Mutating a minibinder against the Holliday junction resolvase RusA

The surface of RusA covered by the starting binder had two parts: one face of a long helix, and a neighboring patch of strands and loops. The target was a prophage-encoded endonuclease from Veillonellaceae, and the sequence used may represent a single domain of it. The binder was a 66-residue miniprotein. Every structure and outcome described here reflects how a prediction model saw the interface, and none came from an experiment.

Target sequence: MNQPYTFTITGRPITKKNSMRRTKNSLMQSKQYAAYEESALWQLKVRHKENTIDCPVIMTALYYMPNRKSWPDLIGLLQATCDILEKAAILANDRLVVGFGDSRIAGIDKQNPHVDIGIEIVPTDGIAYTLDPYVLKNMRRA

Starting binder sequence: QPEFPEVRIFREELGVEADDDGNYHFTKKHLKKLEKEVGKKDGPNYDDYLVALAIAKASMAAKAAQ

Computed backbone of the complex, before any changes:
Amino acid sequence: MNQPYTFTITGRPITKKNSMRRTKNSLMQSKQYAAYEESALWQLKVRHKENTIDCPVIMTALYYMPNRKSWPDLIGLLQATCDILEKAAILANDRLVVGFGDSRIAGIDKQNPHVDIGIEIVPTDGIAYTLDPYVLKNMRRA
Amino acid sequence: QPEFPEVRIFREELGVEADDDGNYHFTKKHLKKLEKEVGKKDGPNYDDYLVALAIAKASMAAKAAQ
């Protein structure tokens, strides 16, 4: 498909836990994230049957929180979204994400917390000089 | 922005809305109703019921783990 890919994942955006820490709060958050991730993977599986993207991309994610309580950090949200797109086989590997565009916590949607995700394939003429070796290998030969 | 189909199903068919923290709470009766719709295995809204069921199952699994 030559157009940008767009995805929406319903549910309160939640960060992935730091995996090396074990506290009561860390364990509960880990279980809540696992449930969010399972839901997200199913939503993507049902609604998106596109071929896996195996070239460099810019991923723009706009997060809508239900309120200002437990406000997550943007970097944690981006990390979770990249992992989910890889696990859903939308991206061959999350290392292919070479930029995040205008990604942000974009607003509050109490009735429908969600994330809107856009993926743009990066033109090869703009990025080759500094790329991760995996990304360089996946850049287009054709 | 139009309401997502799974959110409409929750509100209109199950009477479920997100709480103040954005979390949905489902009962076993809600799951059975969604499973009945998914069990038809076709129809114009089949994918929407699949997504709704997946969300509901994940939500209940998270609460059971607390």

Helix 3 of the binder lay along the helical face, where binder residues D47, L50, V51, A54, I55, A58 and A65 covered a stretch of the target from R47 and V46, past Q43, W42, S39 and A35, to K31. Binder E6 and D48 both formed salt bridges with target R47. On the neighboring patch, binder F4 rested on target T8, T10, N112 and H114, while a binder loop carrying D20, D21 and Y24 made polar contacts with target R12, N67, K110 and Q111. Each mutant was made from the running best, initially the starting design, and was compared with it.

1. The mutant D47E/A58I scored below the starting design. Binder D47 had rested against target V46, and A58 against target A35 and S39, both from helix 3. The mutant could not be placed on the target with confidence, so its contacts were unknown. A bulky, β-branched isoleucine may not have fitted where alanine sat close to the target helix, but this mutant could not distinguish that effect from the lengthening of the acid at position 47. Neither mutation was kept.

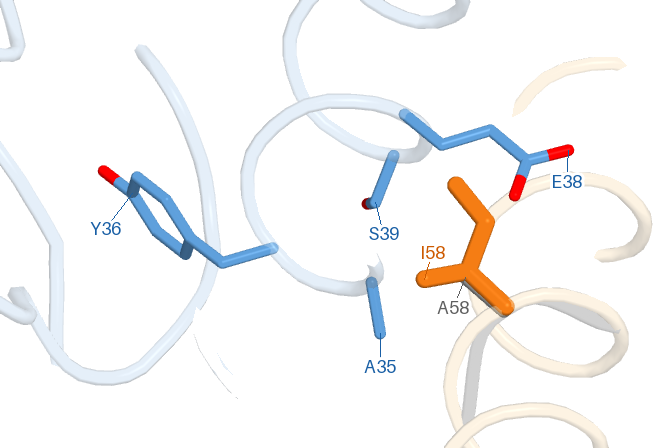
A58I near target A35, Y36, E38 and S39, with the mutant laid onto the earlier design's pose; the old side chain is gray, the new one orange and the target's residues blue. Here and below, any dashes link polar atoms that lie close in one sampled model; some don't hold up in repeat predictions, and the text doesn't count them.

2. E6I was computed to be unfavorable. In helix 1 of the binder, E6 had packed against target T10, hydrogen-bonded to it and formed a salt bridge with target R47. With isoleucine there, the model found no reliable binding arrangement. A hydrocarbon side chain can supply neither the hydrogen bond nor the charge, so the glutamate probably helped fix the binder between the target's strand and helix. E6 was retained.

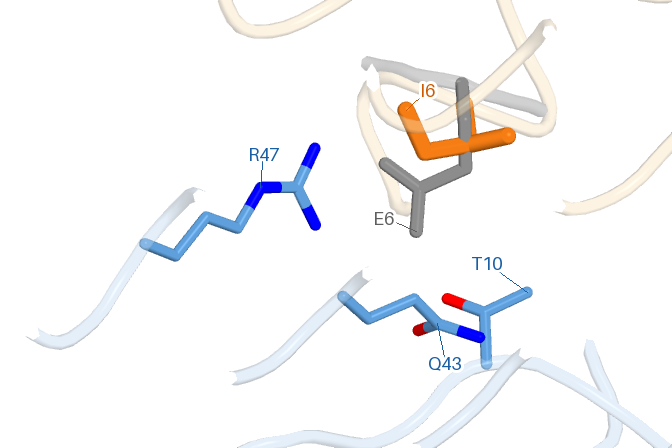
E6I with target T10, Q43 and R47, the mutant laid onto the earlier design's pose.

3. Y24R was expected to enhance affinity. From the binder's loop, tyrosine had hydrogen-bonded to the backbone of target Q111, and arginine did the same. The differences lay elsewhere: binder A18 gained packing and a backbone hydrogen bond with Q111, while binder F4 lost contact with target T10 and binder D21 lost its backbone hydrogen bond to target R12. The flexible arginine, a good donor to backbone carbonyls, may have let the loop settle more closely around Q111. This mutant became the running best.

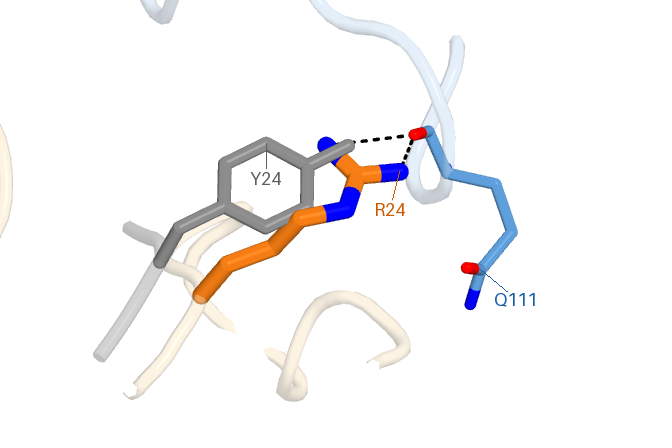
Y24R beside target Q111.

4. The mutant E17R/A65G scored about level with the running best. Binder loop position 17 only grazed target Q111 with either side chain, which probably explains why reversing its charge mattered little. Near the end of helix 3, A65 had packed on target K31, and glycine made a backbone hydrogen bond to that residue instead. One modest contact appeared to replace another, and the mutations were not carried forward.

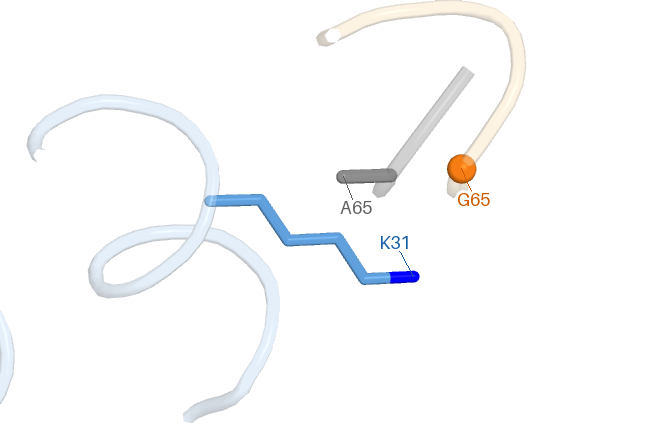
A65G beside target K31, with the old binder laid onto the new pose.

5. A58P/K63Q was computed to be strongly favorable. Binder A58 had touched target A35 and S39, and proline extended this packing to E38 and W42. The preceding part of helix 3 also engaged more fully: binder L53 and K57 packed on target W42, and the backbone of A54 hydrogen-bonded to target S39. Position 63 had no persistent target contact as lysine or glutamine. Proline usually disrupts a helix, but here its compact ring, perhaps with a small bend, may have improved the fit around the tryptophan. The contacts pointed to A58P, although the mutations were not tested separately. Both entered the running best.

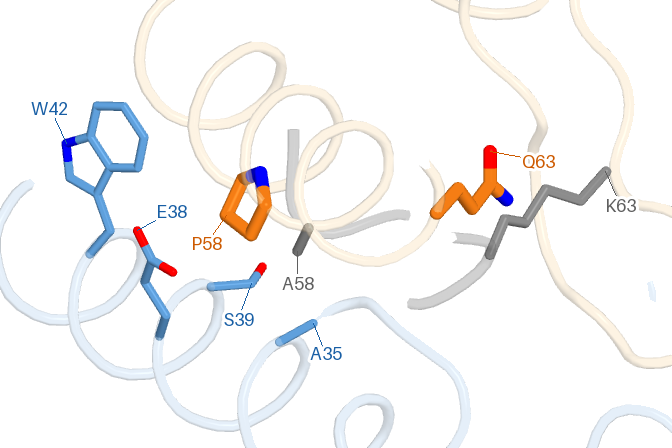
A58P and K63Q, with target A35, E38, S39 and W42.

6. The mutant F4L/D20E was expected to reduce affinity. Near the binder's N terminus, F4 had packed on target T8, N112 and H114, whereas the smaller leucine only brushed T8, T10 and N112. In the binder's loop, E20 kept the backbone hydrogen bond to target N67 but lost the salt bridge that D20 had made with K110, suggesting that side-chain length mattered as well as charge. A new contact between binder Q66 and target M28 did not make up the difference. Either mutation could have been responsible, and both were discarded.

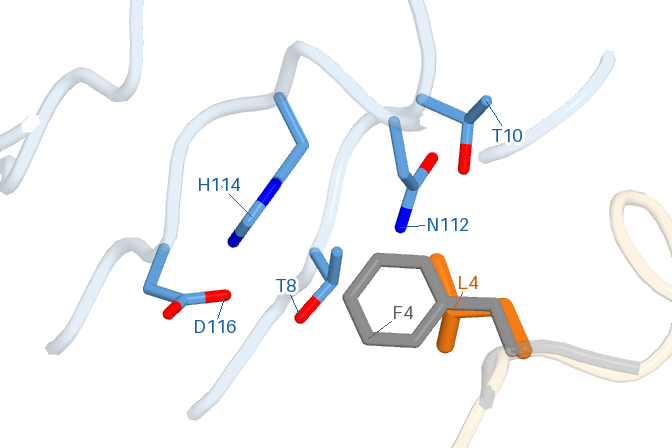
F4L with target T8, T10, N112, H114 and D116.

7. K57Y/A65V scored below the running best. Binder K57 had lain against target W42, as the hydrocarbon portion of a lysine often does against an aromatic ring. Tyrosine made no lasting target contact, and the packing of binder L53 on W42 disappeared too. Position 65, which as alanine had only lightly touched target K31 in the running best, now met W42 as valine. Since K31 and W42 are about three helical turns apart, binder helix 3 had probably shifted, though which mutation moved it was unclear. The running best was unchanged.

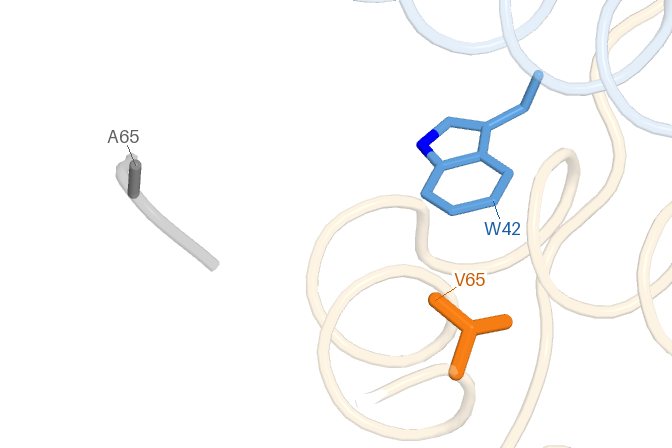
A65V beside target W42, with the old binder laid onto the new pose.

8. A18S/D21P was computed to be strongly unfavorable. Both mutations fell in the binder's loop, where A18 had packed on target Q111 and hydrogen-bonded to it through the backbone, and D21 had lightly touched target R12, P66, N67 and K69. No dependable model of the complex emerged. Proline restricts the backbone and removes an amide hydrogen, so it may have distorted the loop, while serine added a polar group at a packing site. Their effects could not be separated, and neither was kept.

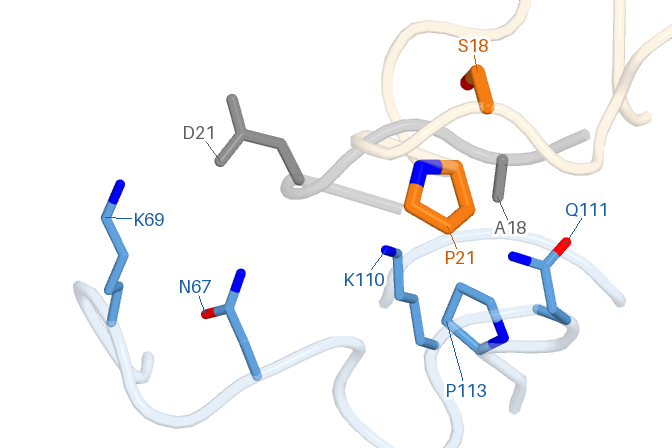
D21P and A18S with target N67, K69, K110, Q111 and P113, the mutant laid onto the earlier design's pose.

9. The mutant I55V/A62K was expected to bind more weakly than the running best. At binder position 55 in helix 3, valine packed on target T10 and Q43 just as isoleucine had. Farther along, A62 had skimmed target K31 and A35, and lysine held no stable contact. The contacts alone did not explain the decline. Valine may have filled its site less completely, or the added positive charge may have been unwelcome near K31. Both mutations were dropped.

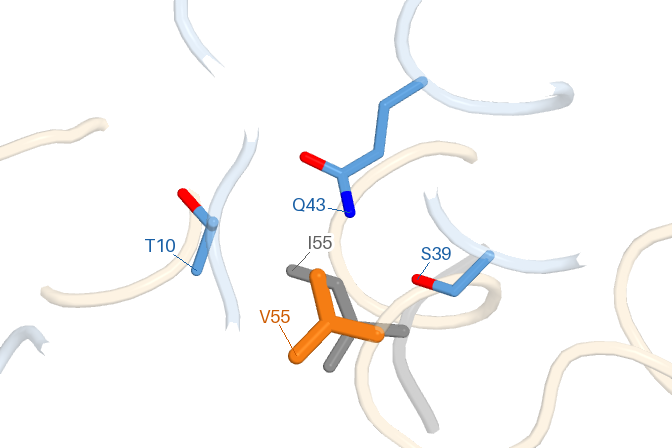
I55V with target T10, S39 and Q43.

10. D47N/P58A scored far below the running best. Binder N47 still packed on target V46, but alanine at position 58 touched only A35, giving up E38, S39 and W42. The contacts of binder L53 and K57 with W42 vanished, along with the hydrogen bond from A54 to S39. New packing of binder F4 on target T10 and Q66 on M28 did not compensate. The contacts that had arrived with proline thus left with it, even though Q63 remained. This supported a central role for P58, although the lost charge at position 47 may also have contributed. Neither mutation was kept.

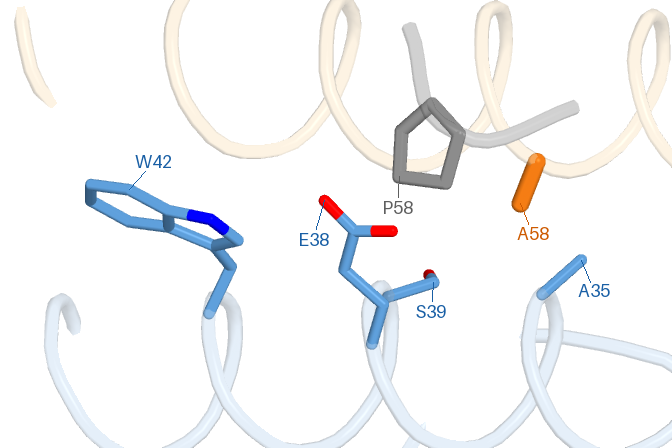
P58A with target A35, E38, S39 and W42.

11. D21E was computed to be essentially neutral. Binder D21 had made only glancing contacts with target R12, P66, N67 and K69, and E21 formed a backbone hydrogen bond to R12. That bond brought no clear benefit, and this loop position seemed to accept an acid of either length. The running best retained D21.

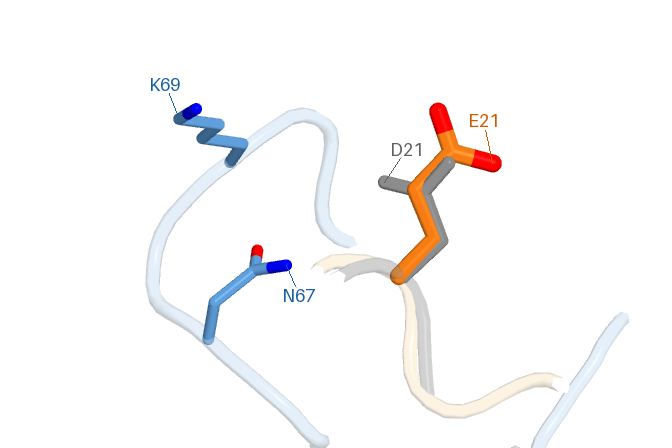
D21E near target N67 and K69.

12. V7N/P58L was expected to reduce affinity sharply. Binder V7 in helix 1 had packed on target N112, and P58 on target A35, E38, S39 and W42. The mutant's position on the target was too uncertain to assign contacts. Asparagine removed a nonpolar surface, while leucine replaced the proline ring with a longer side chain. Taken with the isoleucine in mutant 1, this suggested limited room at position 58, though each substitution came with another mutation. The mutant was set aside.

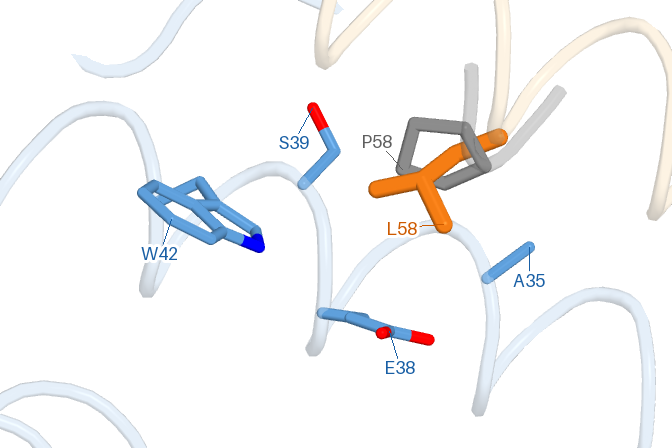
P58L with target A35, E38, S39 and W42.

13. The mutant Q1G/D47E scored above the running best. The binder's first residue had no consistent target contact before or after, and E47 packed on target V46 as D47 had, so the contacts offered no clear explanation. Glutamate suits a helix better than aspartate and has an extra methylene to lay against valine, but an effect of Q1G could not be excluded. The result also made A58I the likelier cause of the decline in mutant 1. Both mutations were carried forward in the new running best.

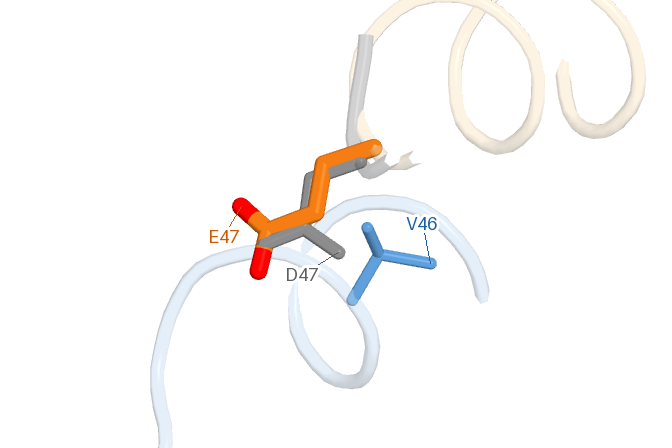
D47E beside target V46.

14. F4P/A62L was expected to leave affinity about unchanged. Binder F4 had packed on target T8, N112 and H114, and proline kept only N112. In helix 3, L62 packed on target K31, Q32 and A35, where alanine had scarcely reached K31 and A35. Binder A65 lost its packing on K31, and binder D21 lost a backbone hydrogen bond to target R12, both present in the running best. Gains and losses may have canceled, or none may have mattered much. The mutations were not adopted.

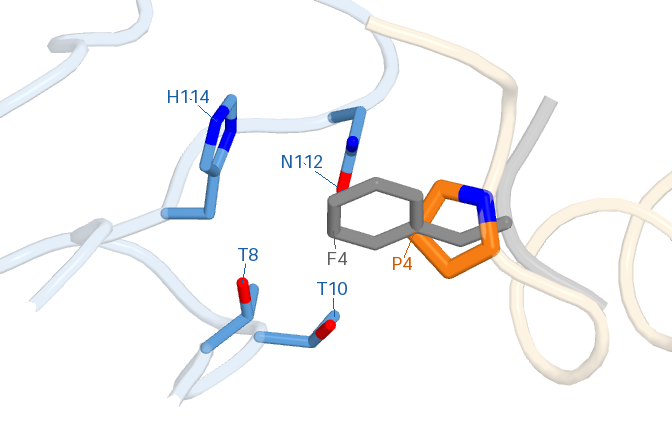
F4P with target T8, T10, N112 and H114.

15. D20H/I55E was computed to be highly unfavorable. Binder D20 had formed a backbone hydrogen bond to target N67 and a salt bridge with K110, while I55 had packed between target T10 and Q43. The model could not settle on a bound arrangement for the mutant. Histidine removed the negative charge facing K110, and glutamate put a charge into a site that had held a nonpolar side chain. Either could plausibly have disrupted the interface, and both were rejected.

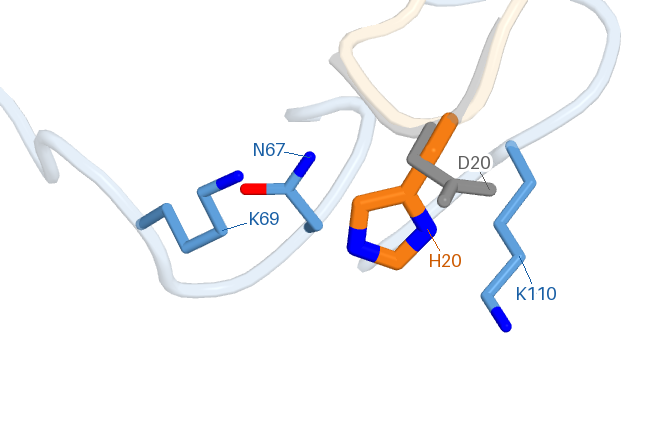
D20H with target N67, K69 and K110.

16. The mutant S59A/A62L scored much the same as the running best. Position 59 in binder helix 3 made no sustained target contact as serine or alanine. L62 again packed on target K31, Q32 and A35, and binder A65 again lost K31, so leucine seemed to trade one contact for others without net gain. Comparison with mutant 14 then suggested that replacing F4 had cost little, which made D20E the more probable liability in mutant 6. The running best stood.

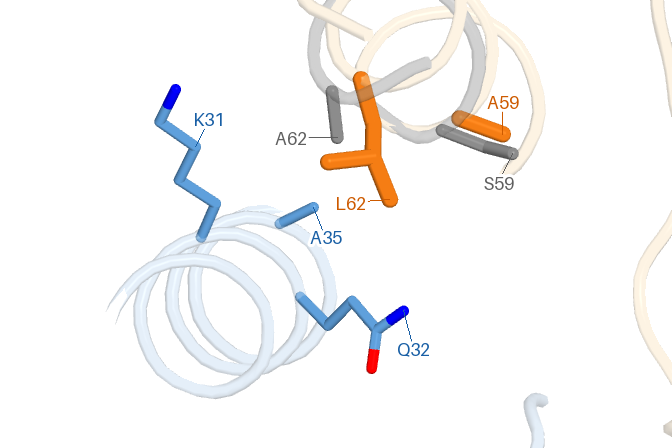
A62L and S59A, with target K31, Q32 and A35.

The best design overall was mutant 13, which carried Q1G/Y24R/D47E/A58P/K63Q relative to the starting sequence. It scored far above the starting design, and its interface was predicted with confidence.

Final binder sequence: GPEFPEVRIFREELGVEADDDGNRHFTKKHLKKLEKEVGKKDGPNYEDYLVALAIAKPSMAAQAAQ

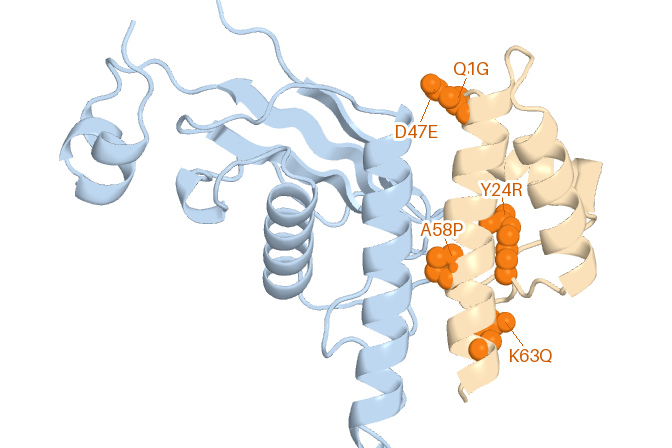
The whole final complex, with the target pale blue, the binder pale orange and the side chains that differ from the start shown as orange spheres.

On the helical face of RusA, the predictions favored close, compact packing. Proline at binder position 58, against target A35, E38 and S39, accompanied the largest gain, together with packing of K57 on target W42 and a backbone hydrogen bond from A54 to S39. The favored design kept nonpolar L50, V51 and I55 against target V46, Q43 and T10, and had glutamate at position 47 beside V46. Acidic side chains faced the target's basic residues, with E6 and D48 at R47 and D20 at K110. In the binder's loop, the predictions favored arginine at position 24 bonding to the backbone of target Q111, with A18 packed alongside.

The clearest change to avoid was replacing the acid at binder position 6 with a hydrophobic residue. Less certainly, because the mutations came in pairs, the predictions disfavored alanine or bulky aliphatic residues in place of P58, tyrosine at 57, a shorter or charged residue at 55, replacement of D20, and proline at 21. Positions 17 and 59 appeared tolerant, and added packing from leucine at position 62 brought no predicted gain in affinity.